# An antibody meets a Leptospira HNH endonuclease 5 domain-containing protein

An aspartate sits in a loop of this Leptospira protein, between a lysine and an arginine a little way along the chain. This charged stretch is the middle of the site our antibody Fv faces. Every structure and every verdict on binding here is a prediction, and none has been tested at the bench.

Target sequence, possibly a single domain: MKEENDYKPKAHEIYELFNKQDYRCFVTGNKFTKKNVDIGHIIPMSKGGKHEFENLCLFDKAFTGLKRYYTVDEIKEILKEVFTHEQK

Starting Fv: VH: EVQLVESGGGLVQPGGSLRLSCAASGFTFSNSRMHWVRQAPGKGLEWVASIYPSDGDTYYADSVKGRFTISADTSKNTAYLQMNSLRAEDTAVYYCARTLFGSPTRTAMVYWGQGTLVTVSS VL: DIQMTQSPSSLSASVGDRVTITCRASQSIFSSLAWYQQKPGKAPKLLIYSASKLASGVPSRFSGSRSGTDFTLTISSLQPEDFATYYCQQNLFRPWTFGEGTKVEIK

Computed backbone of the complex, before any changes:
Amino acid sequence: MKEENDYKPKAHEIYELFNKQDYRCFVTGNKFTKKNVDIGHIIPMSKGGKHEFENLCLFDKAFTGLKRYYTVDEIKEILKEVFTHEQK
Amino acid sequence: EVQLVESGGGLVQPGGSLRLSCAASGFTFSNSRMHWVRQAPGKGLEWVASIYPSDGDTYYADSVKGRFTISADTSKNTAYLQMNSLRAEDTAVYYCARTLFGSPTRTAMVYWGQGTLVTVSS
Amino acid sequence: DIQMTQSPSSLSASVGDRVTITCRASQSIFSSLAWYQQKPGKAPKLLIYSASKLASGVPSRFSGSRSGTDFTLTISSLQPEDFATYYCQQNLFRPWTFGEGTKVEIK
């Protein structure tokens, strides 16, 4: 376990993220429904992202595992493989 | 190649109406976030309106609320700005612009059209 | 509304000079600031997003920085094609507001 700093997002910062994203999932662009929101990094820390407010995003819990390691663009590429595999 | 092309500008009298169009190509329009930004002659930039074409959700600047309506037709990959009750202060070049939702650019406007001039004068 | 105060309003510089343009937000916007370049008769072009991140295809002589609510665009070695007006924009809260612009003239 390694933490570069002790930053923890405050309630008003979470509110700011919701408004910055128009209450939409950062991965899909769909408006959130209740109880499906998670927080993570726009650029994962494993890819050089910093743990700071400017690198936080809110997304549908369905993507928690993927968002831990991938950017949204990388998730999109992974999902393209799922769809094209079925059509081959 | 991503392209945004505005049209519909022109000369109109105060109280008149115009409809601007922004034809888009080179991307999936329904998953975009589209904007209108205007620039009065010799002045800076002013955000006017935004739309999410996928669900039709819209936002407006206070200066145009109630007079302008942004809309989108996903079958034509086109955003529109219906401008009613035009005033002299609405005279500007109107740009359409696109933000890439879900990217590190966040709300920065990555793609811009070349603009269309609207002149409101007696 | 968040006011963006940009300075200077204009400047003249020689090719090769280091140019610095500043922008101040009237309240905290964290790093939610973009810089645009606009040449006469053309649309704005995104240079910098998130205060310091270089947009695709933008030369590395452009850089951005943040100190609190003060933001800086730097051109490390001015080139003839950098003659333009530069705008900052806060894009955290609506209405998204722009600075007044800085016209850079090349001697």
């Amino acid at each position: 376990m390694k933490e570069e700093n002790d930053y923890k997002p405050k309630a008003h910062e979470i509110y700011e993220l919701f408004n910055k994203q128009d209450y939409r999932c950062f991965v899909t662009g769909n408006k959130f429904t209740k109880k499906n929101v998670d927080i993570g990094h726009i650029i994962p820390m494993s890819k050089g992202g910093k743990h700071e407010f400017e690198n936080l995003c809110l997304f549908d819990k369905a993507f928690t595992g993927l968002k831990r390691y991938y950017t949204v663009d990388e998730i999109k590429e992974i999902l393209k493989e799922v769809f094209t595999h079925e059509q081959k | 190649e991503v392209q945004l092309v505005e049209s519909g500008g022109g000369l109109v009298q105060p109280g008149g109406s115009l409809r601007l169009s922004c034809a888009a190509s080179g991307f999936t329009f329904s998953n975009s976030r589209m904007h209108w930004v205007r620039q009065a002659p010799g002045k800076g930039l002013e955000w006017v309106a935004s739309i999410y074409p996928s669900d039709g959700d819209t936002y407006y600047a206070d200066s145009v609320k109630g007079r302008f309506t942004i809309s989108a037709d996903t079958s034509k990959n086109t955003a529109y700005l219906q401008m009613n009750s035009l005033r002299a202060e609405d005279t500007a070049v109107y740009y359409c612009a696109r933000t890439l939702f879900g990217s590190p650019t966040r709300t920065a406007m990555v793609y811009w059209g070349q603009g269309t001039l609207v002149t409101v004068s007696s | 509304d968040i006011q963006m105060t940009q300075s200077p309003s204009s400047l003249s510089a020689s090719v090769g000079d280091r140019v610095t343009i500043t922008c101040r937000a009237s309240q905290s916007i964290f790093s939610s600031l973009a810089w645009y370049q606009q040449k006469p008769g053309k649309a704005p072009k995104l240079l910098i997003y998130s205060a310091s991140k270089l947009a695709s295809g933008v030369p590395s002589r452009f850089s951005g920085s943040r100190s609190g609510t003060d933001f800086t665009l730097t051109i490390s070695s001015l080139q003839p094609e950098d003659f333009a007006t530069y705008y900052c924009q806060q894009n955290l809260f609506r209405p998204w507001t722009f600075g007044e612009g800085t016209k850079v003239e090349i001697k």

HC and LC mark the antibody's heavy and light chains, each numbered sequentially, and residues without either tag belong to the target. Each round mutates the parent, the best design so far.

At the outset, HC Arg33, HC Tyr52 and LC Arg94 surround that aspartate, Asp22. HC Asp55 and HC Asp57 pair with Arg24, CDR-H3 lies against Phe26 and Ile42, and CDR-L1 meets Glu16, Lys20, Phe53 and Glu54.

## CDR-L1 and CDR-H3

What does LC p.Phe30Ser do in CDR-L1? It is expected to help, and it enters the parent. The phenylalanine rested on Glu16 and Phe53, while serine keeps the Phe53 contact and hydrogen-bonds to Glu16. HC Pro104 also gains Ile43, and LC Leu92 reaches Glu16. A small polar group probably suits this acidic neighbor better than a ring.

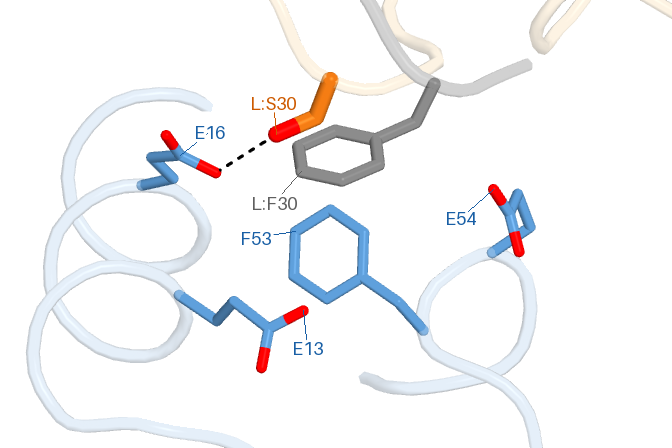
LC p.Phe30Ser beside Glu16 and Phe53, with the old side chain in gray, the new in orange and target residues in blue. Here and below, any dashes link polar atoms that lie close in one sampled model; the description keeps to bonds found in a majority of the models.

How does HC p.Thr107Tyr fare in CDR-H3? This one should hurt, so the parent stands. Threonine's hydrogen bond to Lys20 gives way to a ring that lies on Lys20 and Gln21 and bonds to Asp22. The added contacts do not explain the loss, though crowding may.

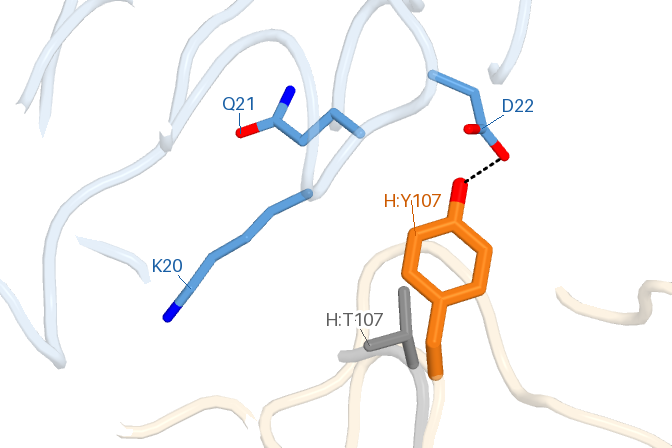
HC p.Thr107Tyr with Lys20, Gln21 and Asp22.

What about HC p.Ser103Gly in CDR-H3 together with LC p.Arg94Ser in CDR-L3? They are expected to hurt badly and are dropped. The HC serine only grazed Phe26 and Ile42, whereas the LC arginine formed a salt bridge with Asp22. The mutant cannot be placed reliably. The missing charge is the natural suspect, but glycine could also loosen its loop.

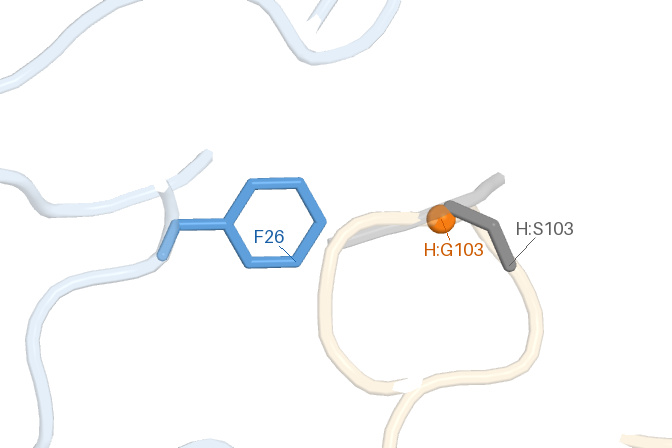
HC p.Ser103Gly near Phe26.

And HC p.Pro104Glu, in CDR-H3? It is expected to make little difference, and we keep the parent. Proline nestled against Ile42 and Ile43, which glutamate merely brushes. That hydrophobic contact seems to contribute little.

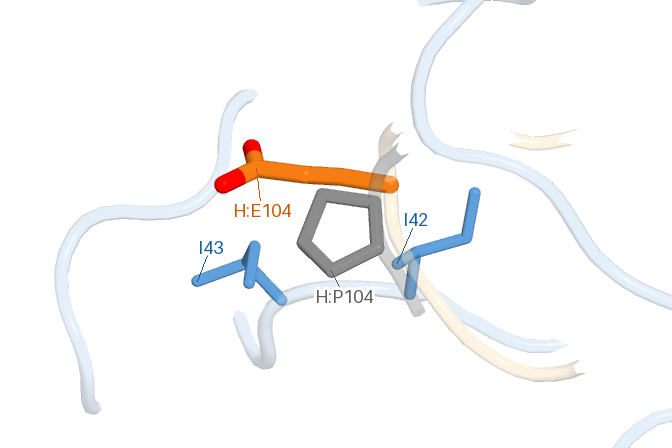
HC p.Pro104Glu with Ile42 and Ile43.

Can we combine HC p.Phe101Tyr in CDR-H3, LC p.Ser32Tyr in CDR-L1 and LC p.Phe93Leu in CDR-L3? The prediction is that they hurt severely, so none stays. HC Phe101 covered Gln21, Arg24, Cys25, Phe26 and Gly29, LC Ser32 hydrogen-bonded to Lys20, and LC Phe93 leaned on Asn19. No trustworthy arrangement emerges afterward, and we cannot tell which mutation is responsible.

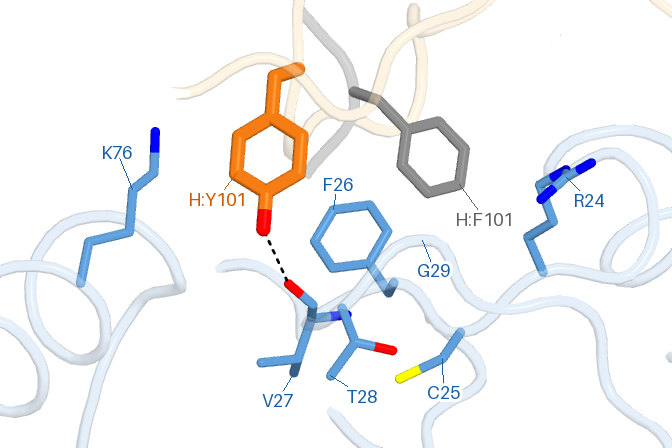
HC p.Phe101Tyr beside the stretch from Arg24 to Gly29.

What if CDR-L1 takes both LC p.Ser30Leu and LC p.Ser32Thr? Again the pair should hurt a great deal, and it is discarded. The serines offered hydrogen bonds to Glu16 and Lys20, respectively, and without them the complex has no dependable model. Leucine has no hydroxyl and threonine adds a branch, so either may fit poorly.

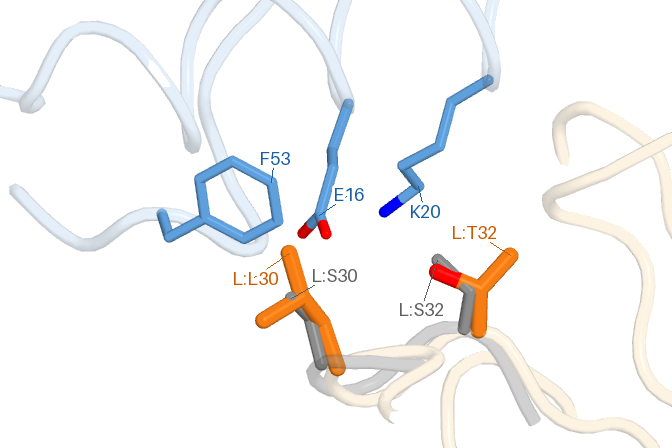
LC p.Ser30Leu and LC p.Ser32Thr with Glu16, Lys20 and Phe53.

## Around Asp22 and Glu54

Where do HC p.Arg33Trp in CDR-H1, LC p.Ser31Val in CDR-L1 and LC p.Ser50Asp in CDR-L2 leave us? About level in predicted binding, with the parent retained. Tryptophan trades a salt bridge to Asp22 for packing against Asp22 and Arg24. Valine still touches Glu54 but cannot hydrogen-bond to it, and the new aspartate stays at the fringe. LC Ser30 loses its bond to Glu16, while HC Arg106 gains one to the Glu54 backbone. Gains and losses may be cancelling.

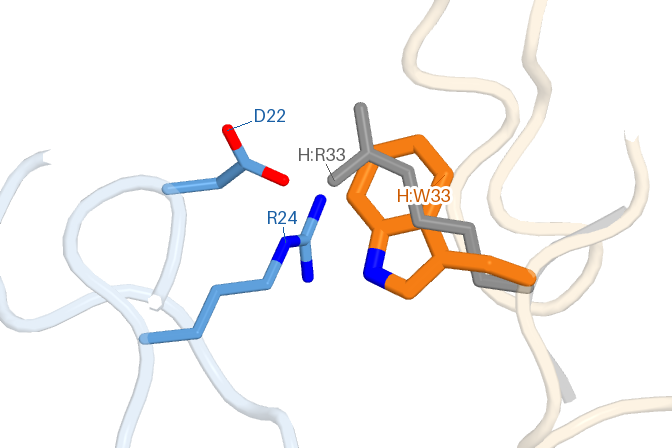
HC p.Arg33Trp with Asp22 and Arg24.

What follows from HC p.Asp57Asn in CDR-H2, HC p.Gly102Ser in CDR-H3 and LC p.Ser31Asp in CDR-L1? Together they are expected to hurt considerably, and we set them aside. Asparagine gives up salt bridges to Arg24 and Lys31. The new serine bonds to the Phe26 backbone and presses on Phe26 and Val72, which glycine hardly reached. LC Asp31 pairs with Lys20 but puts a negative charge beside Glu54, formerly its hydrogen-bond partner. Contacts with Ile42, Ile43 and Phe53 also fade. Repulsion is plausible, though no single cause is isolated.

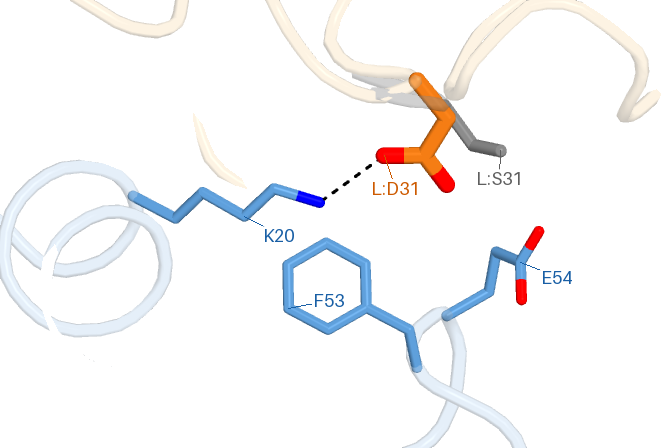
LC p.Ser31Asp with Lys20, Phe53 and Glu54.

What does LC p.Arg94Ala do by itself in CDR-L3? It should hurt greatly, so the arginine stays. Alanine finds no lasting partner where arginine bridged to Asp22. Contacts with Ile42, Ile43 and Phe53 slip too, and new ones at Gly29 and Gln21 do not compensate. This salt bridge appears to anchor the whole arrangement, which would also account for the earlier result with serine here.

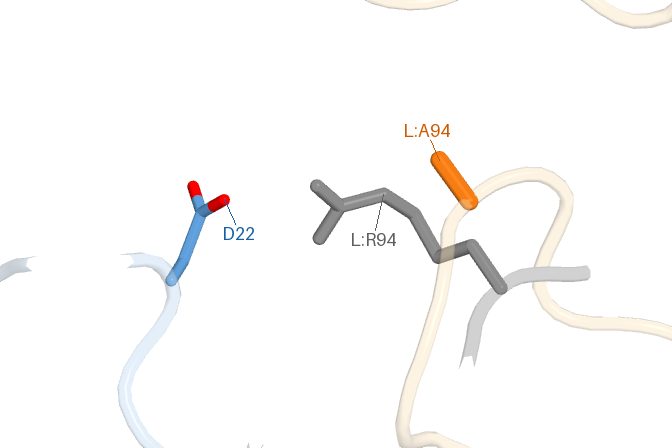
LC p.Arg94Ala beside Asp22.

## Facing Lys20

Suppose we make HC p.Arg33Lys in CDR-H1, HC p.Pro104Glu in CDR-H3 and LC p.Ser32Asp in CDR-L1? The combination is expected to help, and all three are carried forward. Lysine preserves the bridge to Asp22, glutamate holds Ile43 but releases Ile42, and aspartate turns a hydrogen bond with Lys20 into a salt bridge. HC Asp57 also settles against Lys31, and the LC Leu92 backbone bonds to Asn19. The new charge pair is an attractive explanation, but only the glutamate has been tried alone, to no clear effect.

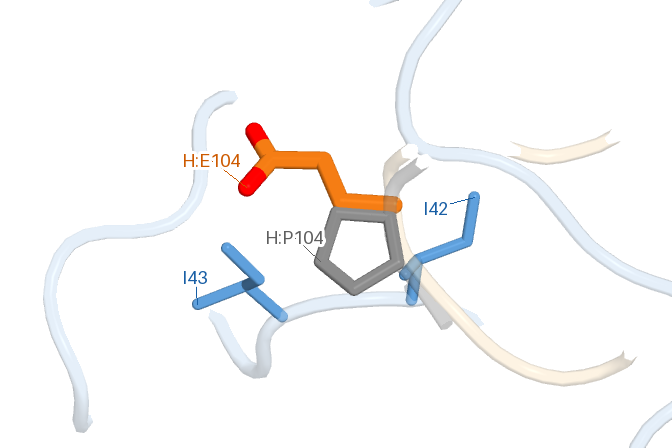
HC p.Pro104Glu alongside Ile42 and Ile43.

How about LC p.Asp32Tyr at that same CDR-L1 position? We expect it to hurt sharply, and the aspartate remains. Tyrosine lies against Lys20 and Phe53 but forms no salt bridge. Hydrogen bonds from LC Ser30 to Glu16 and from HC Arg106 to the Leu56 backbone disappear. Since uncharged serine worked here earlier, bulk is probably part of the trouble.

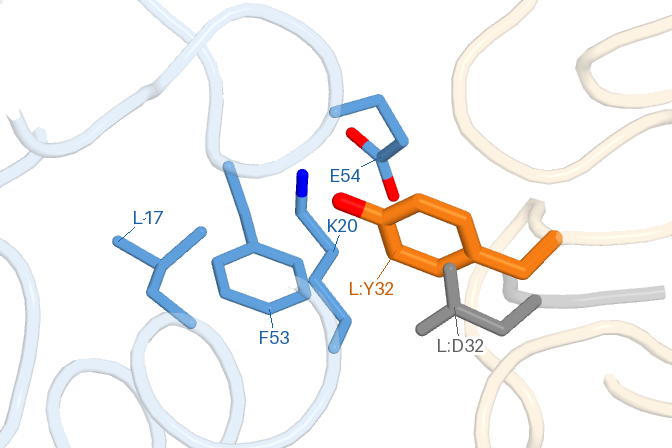
LC p.Asp32Tyr with Leu17, Lys20, Phe53 and Glu54.

What comes of HC p.Arg106Ser in CDR-H3? It should neither help nor hurt, and the parent holds. Arginine touched Lys20 and Ile42 and bonded to the Leu56 backbone, but brought its positive charge close to Lys20. Serine rests on Phe26 instead, and a salt bridge between LC Lys53 and Glu52 lapses. Relief from repulsion may just offset the lost contacts.

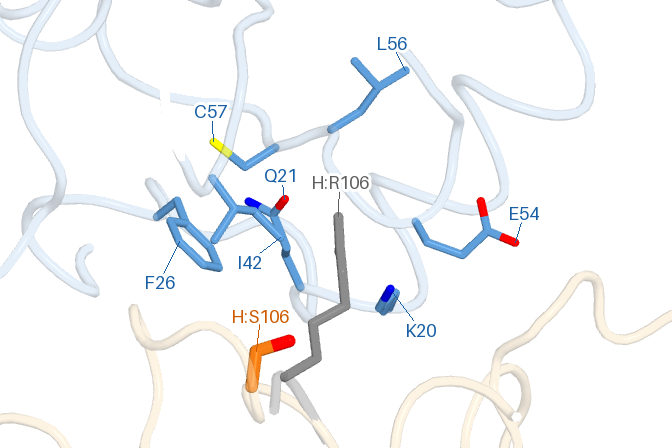
HC p.Arg106Ser with Lys20, Phe26, Ile42 and Leu56.

## CDR-H3 from Phe26 to Ile42

How does CDR-H3 take HC p.Phe101Arg, HC p.Arg106Lys and HC p.Thr107Ser at once? They are predicted to hurt heavily, and none is kept. In the parent, the phenylalanine lay across Arg24 and its neighbors, and the other two residues touched Lys20. The mutant has no convincing placement. A new positive charge near Arg24 might be to blame, but that is a guess.

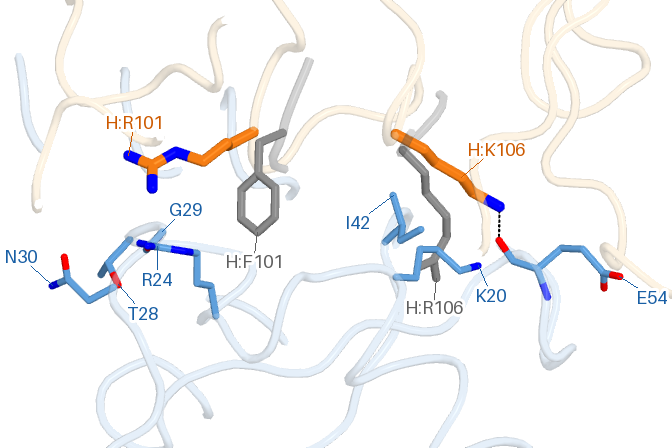
HC p.Phe101Arg and HC p.Arg106Lys with Lys20, Arg24, Gly29 and Ile42.

What about HC p.Phe101Leu alone? Little change is expected, so it is not adopted. The ring's broad contact with Gln21, Arg24, Cys25, Phe26 and Gly29 shrinks to a glancing touch on Gly29 and Lys76. Extensive packing, it seems, need not be important packing.

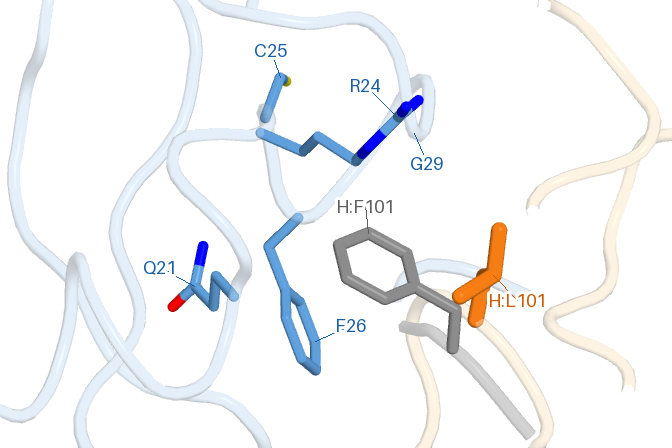
HC p.Phe101Leu with Gln21, Arg24, Phe26 and Gly29.

And if HC p.Phe101Leu comes with HC p.Arg106Gln? This pair should help, and it becomes the parent. Leucine again leaves the ring's patch, only skimming Lys76. Glutamine keeps Ile42, bonds to the backbone of Glu54 in place of Leu56, and hydrogen-bonds to Lys20 where arginine brought a like charge. Leucine alone was neutral, so glutamine likely supplies the gain, at least in this company. Unlike serine, it removes the charge while still reaching those partners.

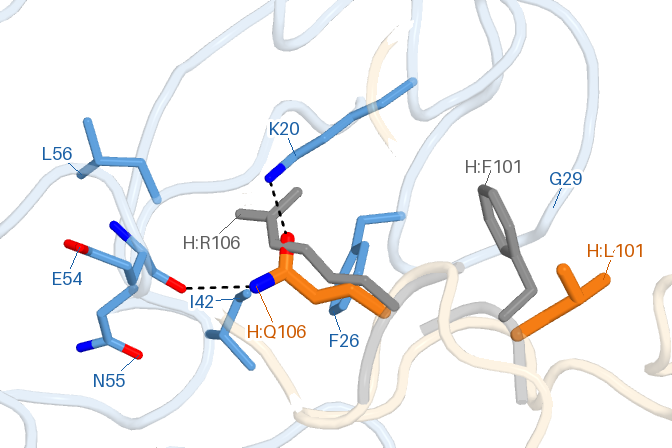
HC p.Arg106Gln and HC p.Phe101Leu with Lys20, Phe26, Ile42 and Glu54.

## The rim at Lys76 and Lys31

What do HC p.Asn31Asp in CDR-H1 and HC p.Ser103Thr in CDR-H3 bring? Predicted binding hardly moves, and the parent stays. Aspartate bridges to Lys76, where asparagine had no stable contact, and threonine grazes Phe26 and Ile42 as serine did. An exposed salt bridge may gain little over contact with water.

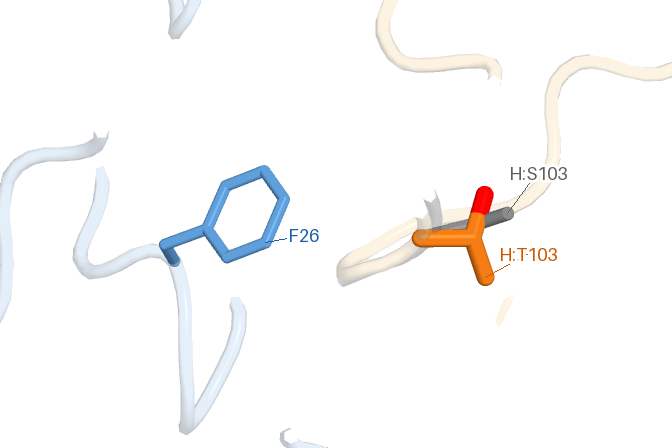
HC p.Ser103Thr next to Phe26.

What happens with HC p.Asp57Tyr in CDR-H2 and LC p.Asp32Ser in CDR-L1? They are expected to be roughly neutral and are not taken up. Tyrosine still leans on Lys31 but loses the bridges to it and Arg24. Serine scarcely reaches Lys20, while LC Phe93 picks up Tyr15 and Asn19. The new packing may compensate, so neither aspartate looks indispensable.

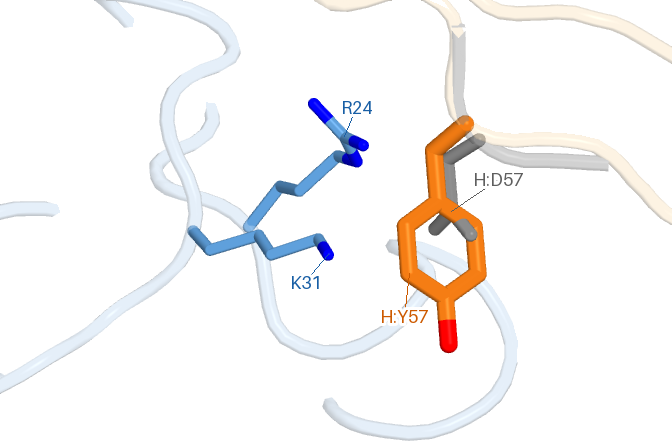
HC p.Asp57Tyr with Arg24 and Lys31.

## The whole interface

The best design carries HC p.Arg33Lys, HC p.Phe101Leu, HC p.Pro104Glu, HC p.Arg106Gln, LC p.Phe30Ser and LC p.Ser32Asp. Its interface is modelled with confidence, and it is predicted to bind far better than the starting Fv.

Final Fv: VH: EVQLVESGGGLVQPGGSLRLSCAASGFTFSNSKMHWVRQAPGKGLEWVASIYPSDGDTYYADSVKGRFTISADTSKNTAYLQMNSLRAEDTAVYYCARTLLGSETQTAMVYWGQGTLVTVSS VL: DIQMTQSPSSLSASVGDRVTITCRASQSISSDLAWYQQKPGKAPKLLIYSASKLASGVPSRFSGSRSGTDFTLTISSLQPEDFATYYCQQNLFRPWTFGEGTKVEIK

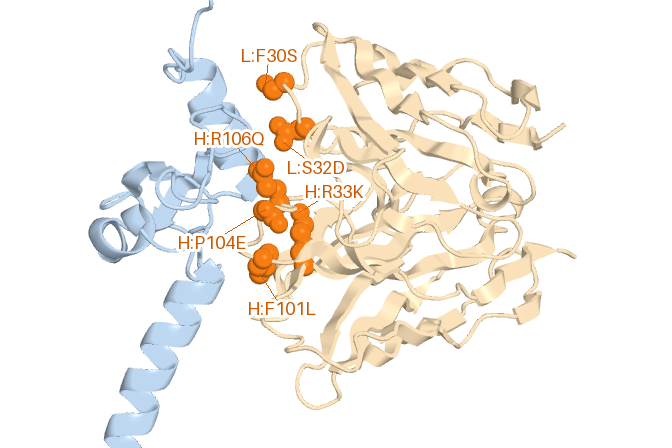
The final complex, with the target in pale blue, the antibody in pale orange and side chains that differ from the start as orange spheres.

So what does this target want? The predictions most clearly favor arginine at LC 94 against Asp22, supported by HC Tyr52 and a lysine or arginine at HC 33. Around Lys20, they favor a neutral hydrogen-bonding glutamine at HC 106, threonine at HC 107 and a compact aspartate or serine at LC 32. Serines at LC 30 and LC 31 suit Phe53 and Glu54, and aspartates at HC 55 and HC 57 complement Arg24 and Lys31, although HC 57 has some latitude. HC 101 needs no aromatic ring, and HC 104 accepts proline or glutamate.

The predictions argue against removing LC Arg94 and against tyrosine at LC 32 or HC 107. More tentatively, they discourage an acid beside Glu54 or a base beside Arg24.